# Designing a minibinder for a Pseudomonas tRNA pseudouridine synthase

The target is a tRNA pseudouridine synthase from Pseudomonas, or possibly one domain of it. This enzyme family converts uridine in tRNA to pseudouridine.

Target sequence: MGANINLPHDVSVTWARVMPATFHARFKAIARRYRYVIYNDQIRPAHLNQEITWNHRPLDVERMALAAEYLVGTHDFSAFRAGQCQAKSPVKQLHHLRVTRHGKMIVIDVRANAFLHHMVRNIAGVLMTIGTGERPVEWARDVLESRVRRTGGVTAHPYGLYLVQVEYRDEFPLPERFVGPHFLTGFAELDG

The site combines an exposed strand, F23 to K28, with neighboring R32 and a largely hydrophobic surface that includes W15, L163, V166 and F178. The 64-residue binder pairs its fourth strand with the target's strand, backbone to backbone, and lays its helix alongside.

Starting binder: MKKTLEIHDGGVDVYGKLNDDEVLTVNIKPKEKTPRTERAMPRAMRRIMDFQFENDVDEIEIKM

Predicted structure:
């Protein structure tokens, strides 16, 4: 299962309206950006059940952001991939991994050259475990260096995961940005 | 061992195939340009991209 769909304004809408009756082109993606959205409050959200991940435990975003720094850069992410993953290589380059709080919402914003199966959800699970205080900040490094999926614990739910950007090589004319989930509209620092 | 993708949504048909896990080739066939097919195209494109990236494929070839 992929990221949740929220398409009020999308590349495919613009593209479909201007494309000729016949069209043939090849594109190569060089980076992807996802947001994983957590509703962090003791009270469960009433009507966002399939759009956001609920976590009732208080999360320390500063600890999560510090832990995220261990994962930035080029690493073997075998500890963060699903057992059924058929990726060609577990080595990926994370360009950024940011954790920010916006009221009751926590946004994990991640950009990489490519991702392994369930990789963003597994990162979110490790960061939330650190955010609750159950594990020290350095546990993120320990998980990464172990290269064993079992070390990283529980995979986070899929309901908070959104693909927000695909970057293409210079020859690609399609829009590279997507509108994030509708409930994040108005948070200007997320639009950058 | 080739993987395929098939979508039928809102009058938009997509037929996709992974060629040796290196290139995703998709044929997209909107029946006509209507408000309905224009609303369906974003959903189809999102599913195509999800399929592409779930299979760790960087390259996509789009035919219409």

All structures and binding effects described here are computed, not measured. Each round mutates the incumbent, the best design so far, and is compared with it.

## The helix and the strand pairing

What does E38Q do in the binder's helix? Predicted affinity is essentially unchanged, and the incumbent stays. The side chain trades contact with target R17 for A16, and binder K33 loses its hydrogen bond to the backbone of target M19. Neither that bond nor the charge at position 38 appears essential.

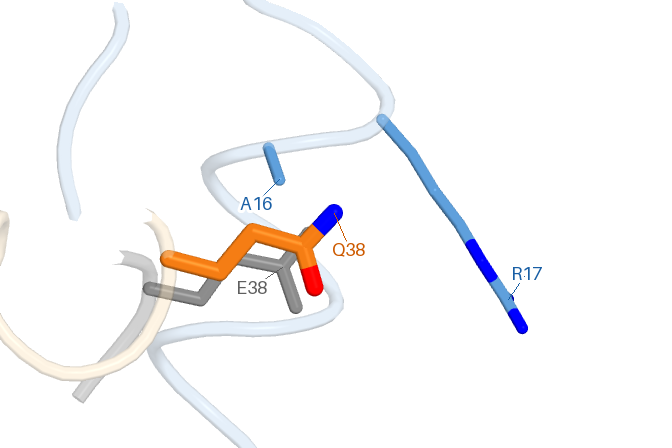
E38Q near target A16 and R17, with the old side chain gray, the new one orange and target residues blue. In every panel, a dashed line is a polar contact in that particular model; the description keeps to bonds found in a majority of the models.

How do E38P, E54H and E59I fare together? Predicted affinity decreases sharply, and no reliable complex emerges. Proline may disturb the helix where E38 meets target R17, and isoleucine cannot keep the salt bridge from binder E59 to target R26. Binder E54 only grazes the target. No single cause is isolated.

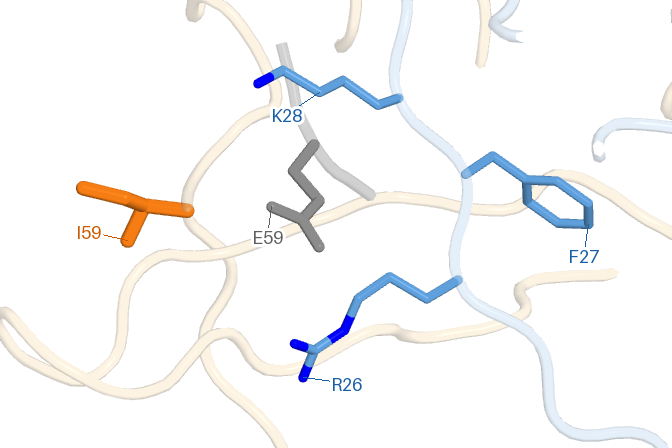
E59I by target R26, F27 and K28, with the variant overlaid on the earlier pose.

What follows from R43G, D58I and K63I? There is a large decrease in predicted affinity, and the binder's placement becomes uncertain. Binder D58, in the loop before the fourth strand, forms a salt bridge with target R32 that isoleucine cannot make. Binder K63 rests against target H24, while R43 has no lasting contact, though glycine could weaken its helix. Any of these might contribute.

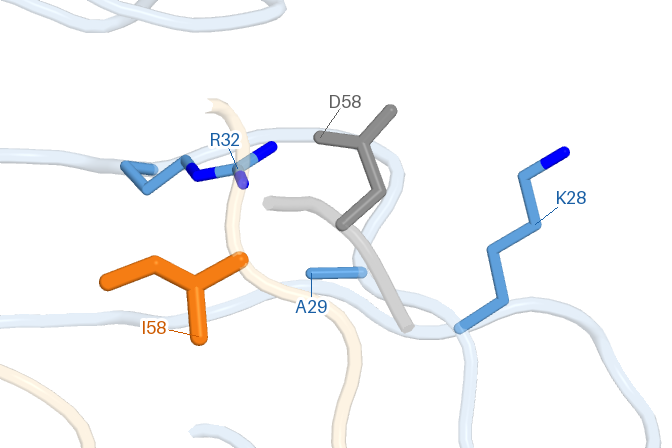
D58I near target K28, A29 and R32, with the variant overlaid on the earlier pose.

What happens with D50Y, E54D and E59W? Predicted affinity increases, and this variant becomes the incumbent. In the helix, Y50 reaches target L163, whereas the aspartate only brushed the target; D54 makes no steady contact. On the strand, W59 gives up the R26 salt bridge but lies across target R26, F27 and K28. Binder E61 now also leans on R26, and binder D21 loses its hydrogen bond to target K88.

The aromatic rings plausibly bury more surface, since even arginine and lysine offer long carbon stems to lie against. The individual contributions remain unknown.

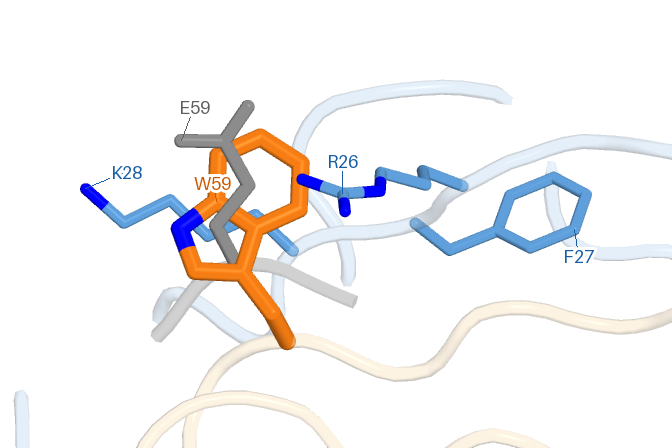
E59W alongside target R26, F27 and K28.

Where do K33L, M49A and E61I lead? Predicted affinity decreases steeply, without a dependable pose. Binder K33 has no persistent contact in the incumbent, but M49 touches target Y168, F172 and F178. Binder E61 hydrogen-bonds to target H24 and forms a salt bridge with R26, neither possible for isoleucine. This round cannot tell which change matters.

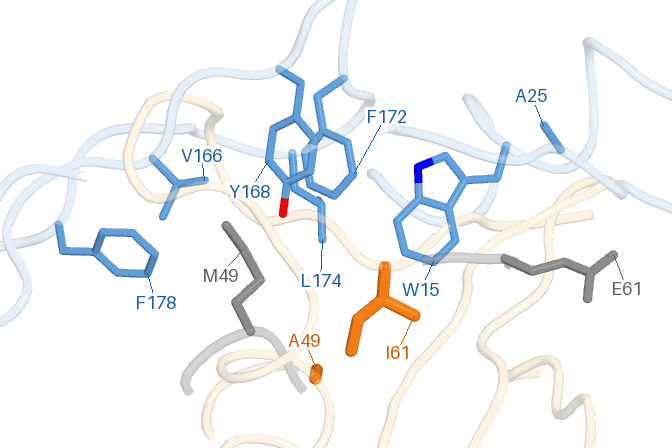
E61I and M49A among target A25, Y168, F172 and F178, with the variant overlaid on the earlier pose.

What about D13N, on the binder's second strand? It brings a large increase in predicted affinity and is carried forward. Neither residue makes steady contact with the target, yet the helix contacts change: binder M41 and P42 gain target P175, and binder M45 exchanges W15 for F178. Removing the charge may alter the fold or how it settles, but local contacts do not explain the gain.

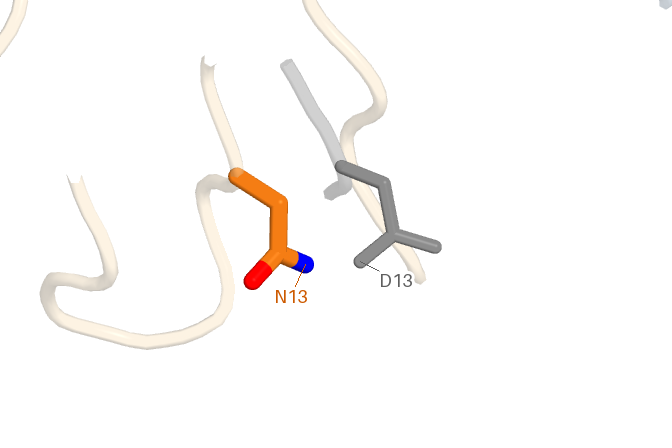
D13N, with no target residue close enough to be drawn.

## The loop and strand facing H24 to R32

How does the binder respond to D58S? Predicted affinity decreases greatly, and the binding mode is unresolved. The aspartate touches target K28, pairs its backbone with A29 and forms the R32 salt bridge. Serine could keep the backbone bond but is short and uncharged. Like the earlier isoleucine variant, it suggests a need for negative charge here.

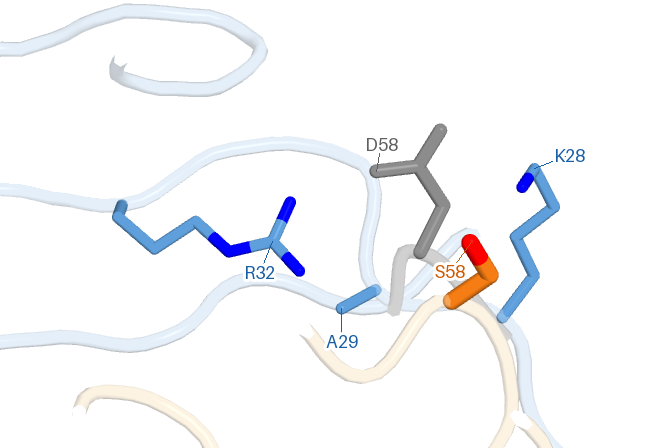
D58S near target K28, A29 and R32.

What comes of E22Y, P42M and E61P? The decrease in predicted affinity is large, with no trustworthy pose. Binder E22 has no stable contact, while P42 sits against target P175. Proline at 61 removes the polar links to target H24 and R26 and may also distort the strand, though the effects cannot be separated.

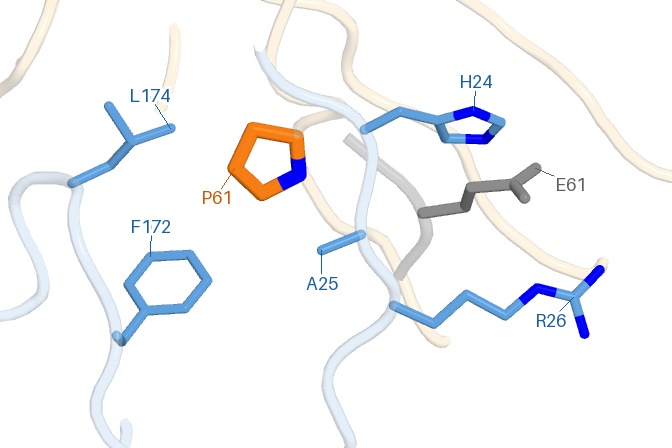
E61P near target H24, A25 and R26, with the variant overlaid on the earlier pose.

What does E61M do alone? Predicted affinity decreases sharply. Methionine lies against target H24, A25 and R26, but the hydrogen bond and salt bridge are gone. Nonpolar contact apparently cannot replace them.

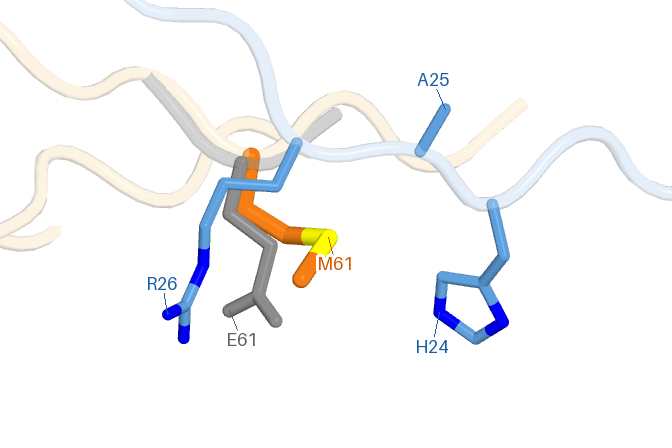
E61M beside target H24, A25 and R26.

And E61K? Predicted affinity again decreases by a wide margin, this time without a credible complex. Lysine replaces the partner of target R26 with a like charge, which probably repels it. Both single mutations point to the value of the carboxylate.

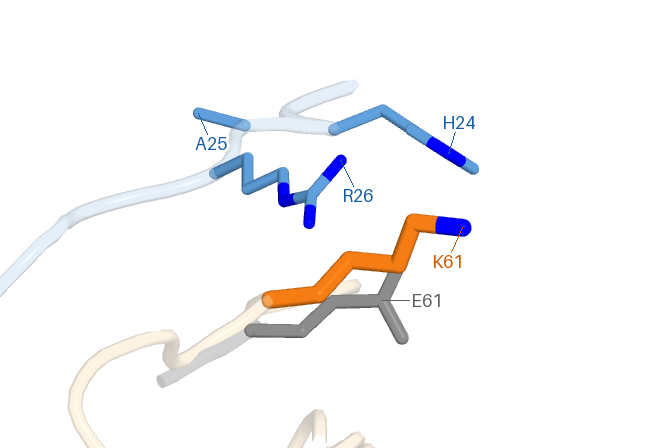
E61K beside target H24, A25 and R26.

How do R46Q, E61T and I62L perform? A steep decrease in predicted affinity leaves the pose in doubt. Binder R46 hydrogen-bonds to the backbone of target L163 and V179, which the shorter glutamine may not reach. Binder I62 nestles among target F23, F27, F172 and L174, where leucine would present a different shape. Losing E61 could be enough by itself, so the other mutations cannot be judged.

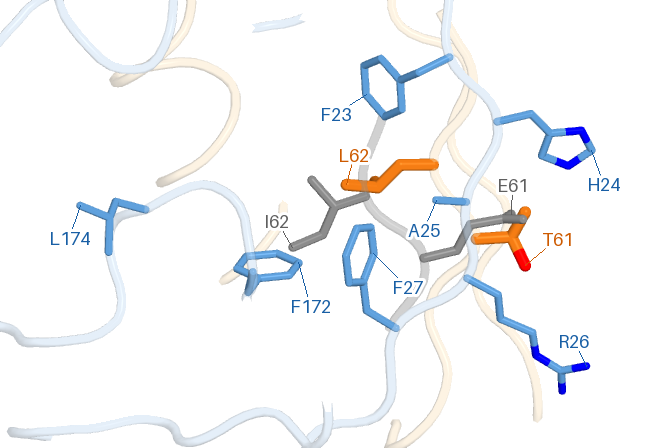
I62L and E61T along target F23 to F27, near F172 and L174.

## The hydrophobic face and its margins

What is the effect of P42V? Predicted affinity decreases, and the pose shifts. Proline contacts target P175, whereas valine meets S12 and V13. Binder M41 also loses P175, and binder M45 loses F172 and F178. Hydrogen bonds gained by binder D21 and K33 apparently do not compensate. Proline may help seat the helix on the hydrophobic patch.

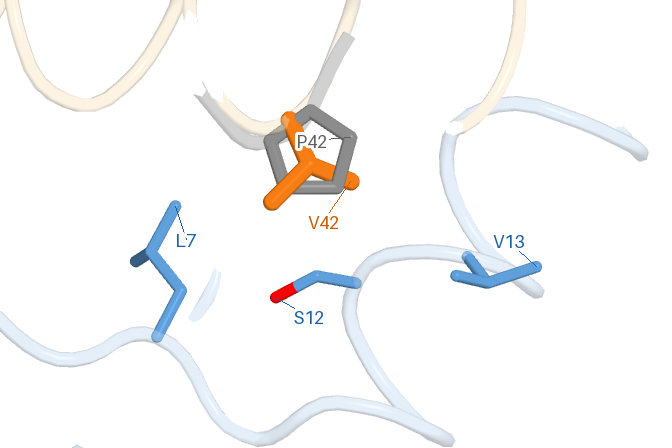
P42V near target L7, S12 and V13, with the old binder overlaid on the new pose.

Does I28T, on the binder's third strand, make a difference? Predicted affinity decreases heavily, and no convincing pose is found. The isoleucine only skims target L174, too little to explain the result. A smaller, polar residue may instead weaken the binder's own core.

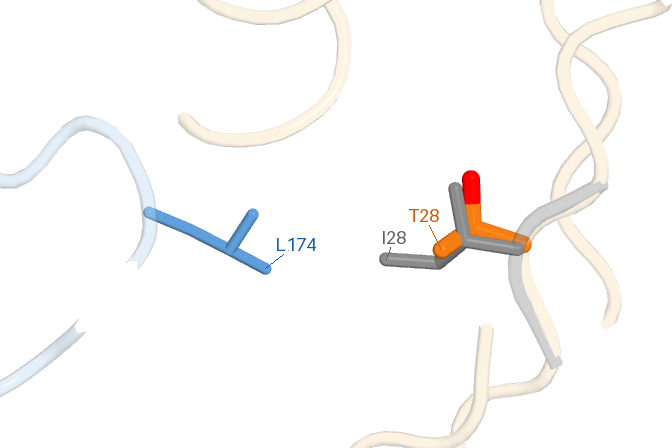
I28T near target L174, with the variant overlaid on the earlier pose.

What results from I62W? Predicted affinity shows a large decrease, with no well-defined complex. Isoleucine fits among target F23, F27, F172 and L174 while its backbone pairs with A25. Tryptophan is probably too bulky for this space and may disrupt the pairing.

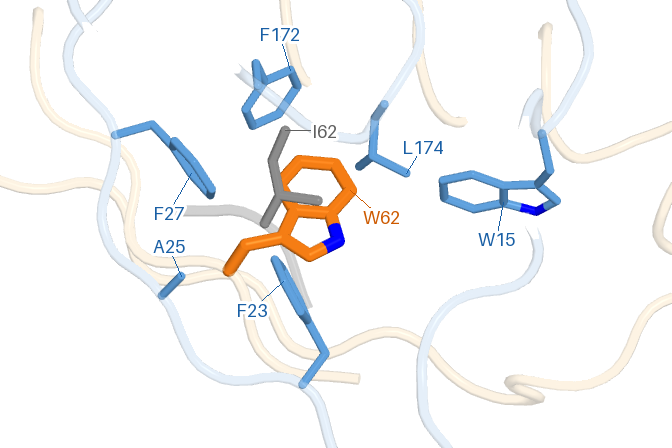
I62W among target F23, A25, F27, F172 and L174.

How do W59E, I60V and I62L work out? Predicted affinity decreases greatly, although the strand stays paired. E59 regains the salt bridge to target R26 but lacks tryptophan's contacts with F27, K28 and R169. V60 loses target Y168, and L62 loses F172 and L174. Binder R46 also drops its hydrogen bonds to the target backbone, while binder M64 gains contact with target F23. Backbone pairing seems insufficient without well-fitting side chains, though no one mutation can be blamed.

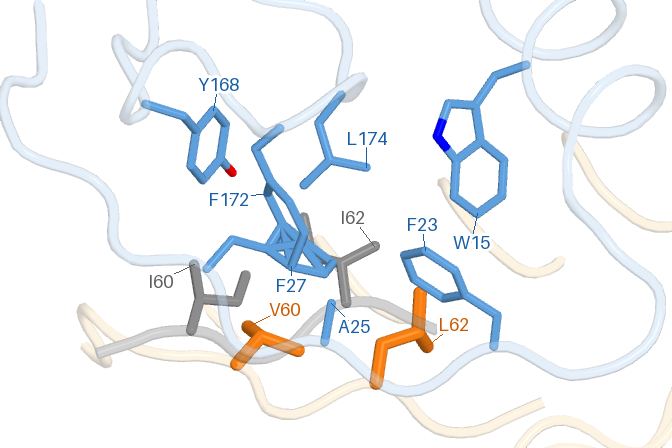
I62L and I60V near target F23, F27, Y168, F172 and L174.

What happens with K33D, M49S and K63R? Predicted affinity increases, giving a new incumbent. R63 keeps lysine's contact with target H24 and adds a hydrogen bond to it. Binder position 33 still has no steady contact. M49 touches target V166, Y168, F172, E176 and F178, whereas serine only grazes that surface, so a large side chain is evidently optional here. The new hydrogen bond may help, but the credit cannot be divided.

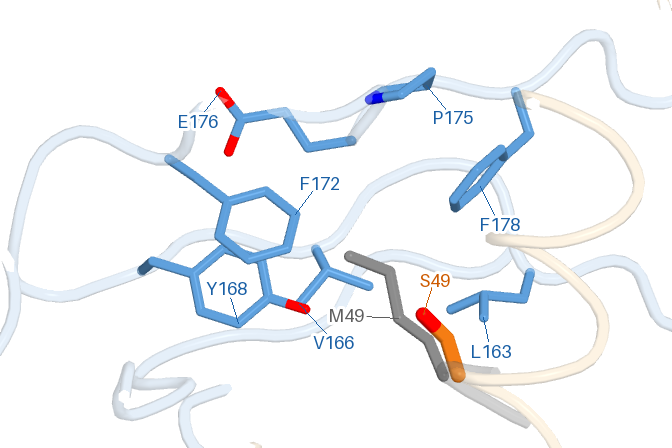
M49S facing target L163, V166, Y168, F172 and F178.

## What the target wants

The best design carries D13N, K33D, M49S, D50Y, E54D, E59W and K63R. Its modelled interface is confident, and its predicted affinity is far above the starting binder's.

Final binder: MKKTLEIHDGGVNVYGKLNDDEVLTVNIKPKEDTPRTERAMPRAMRRISYFQFDNDVDWIEIRM

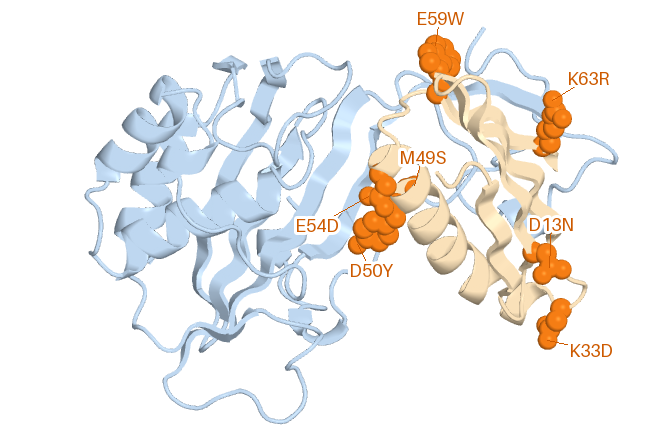
The final complex, with the target pale blue, the binder pale orange and side chains that differ from the start shown as orange spheres.

The predictions favor a binder strand paired with target F23 to A29, with acidic side chains at binder 58 for target R32 and at binder 61 for H24 and R26. Isoleucine at 62 suits the hydrophobic hollow. Isoleucine at 60, tryptophan at 59 and arginine at 63 are supported only by combined mutations.

In the helix, the favored arrangement places binder M41, P42 and M45 against the patch around target P175, with Y50 and F53 against L163 and R46 bonding to the target backbone. Of these, only P42 is tested alone. Away from the main contacts, the predictions prefer asparagine to aspartate at binder 13 and isoleucine to threonine at 28.

They argue against losing either acidic anchor, crowding position 62 with tryptophan, or replacing P42 with a residue that shifts the helix away from target P175.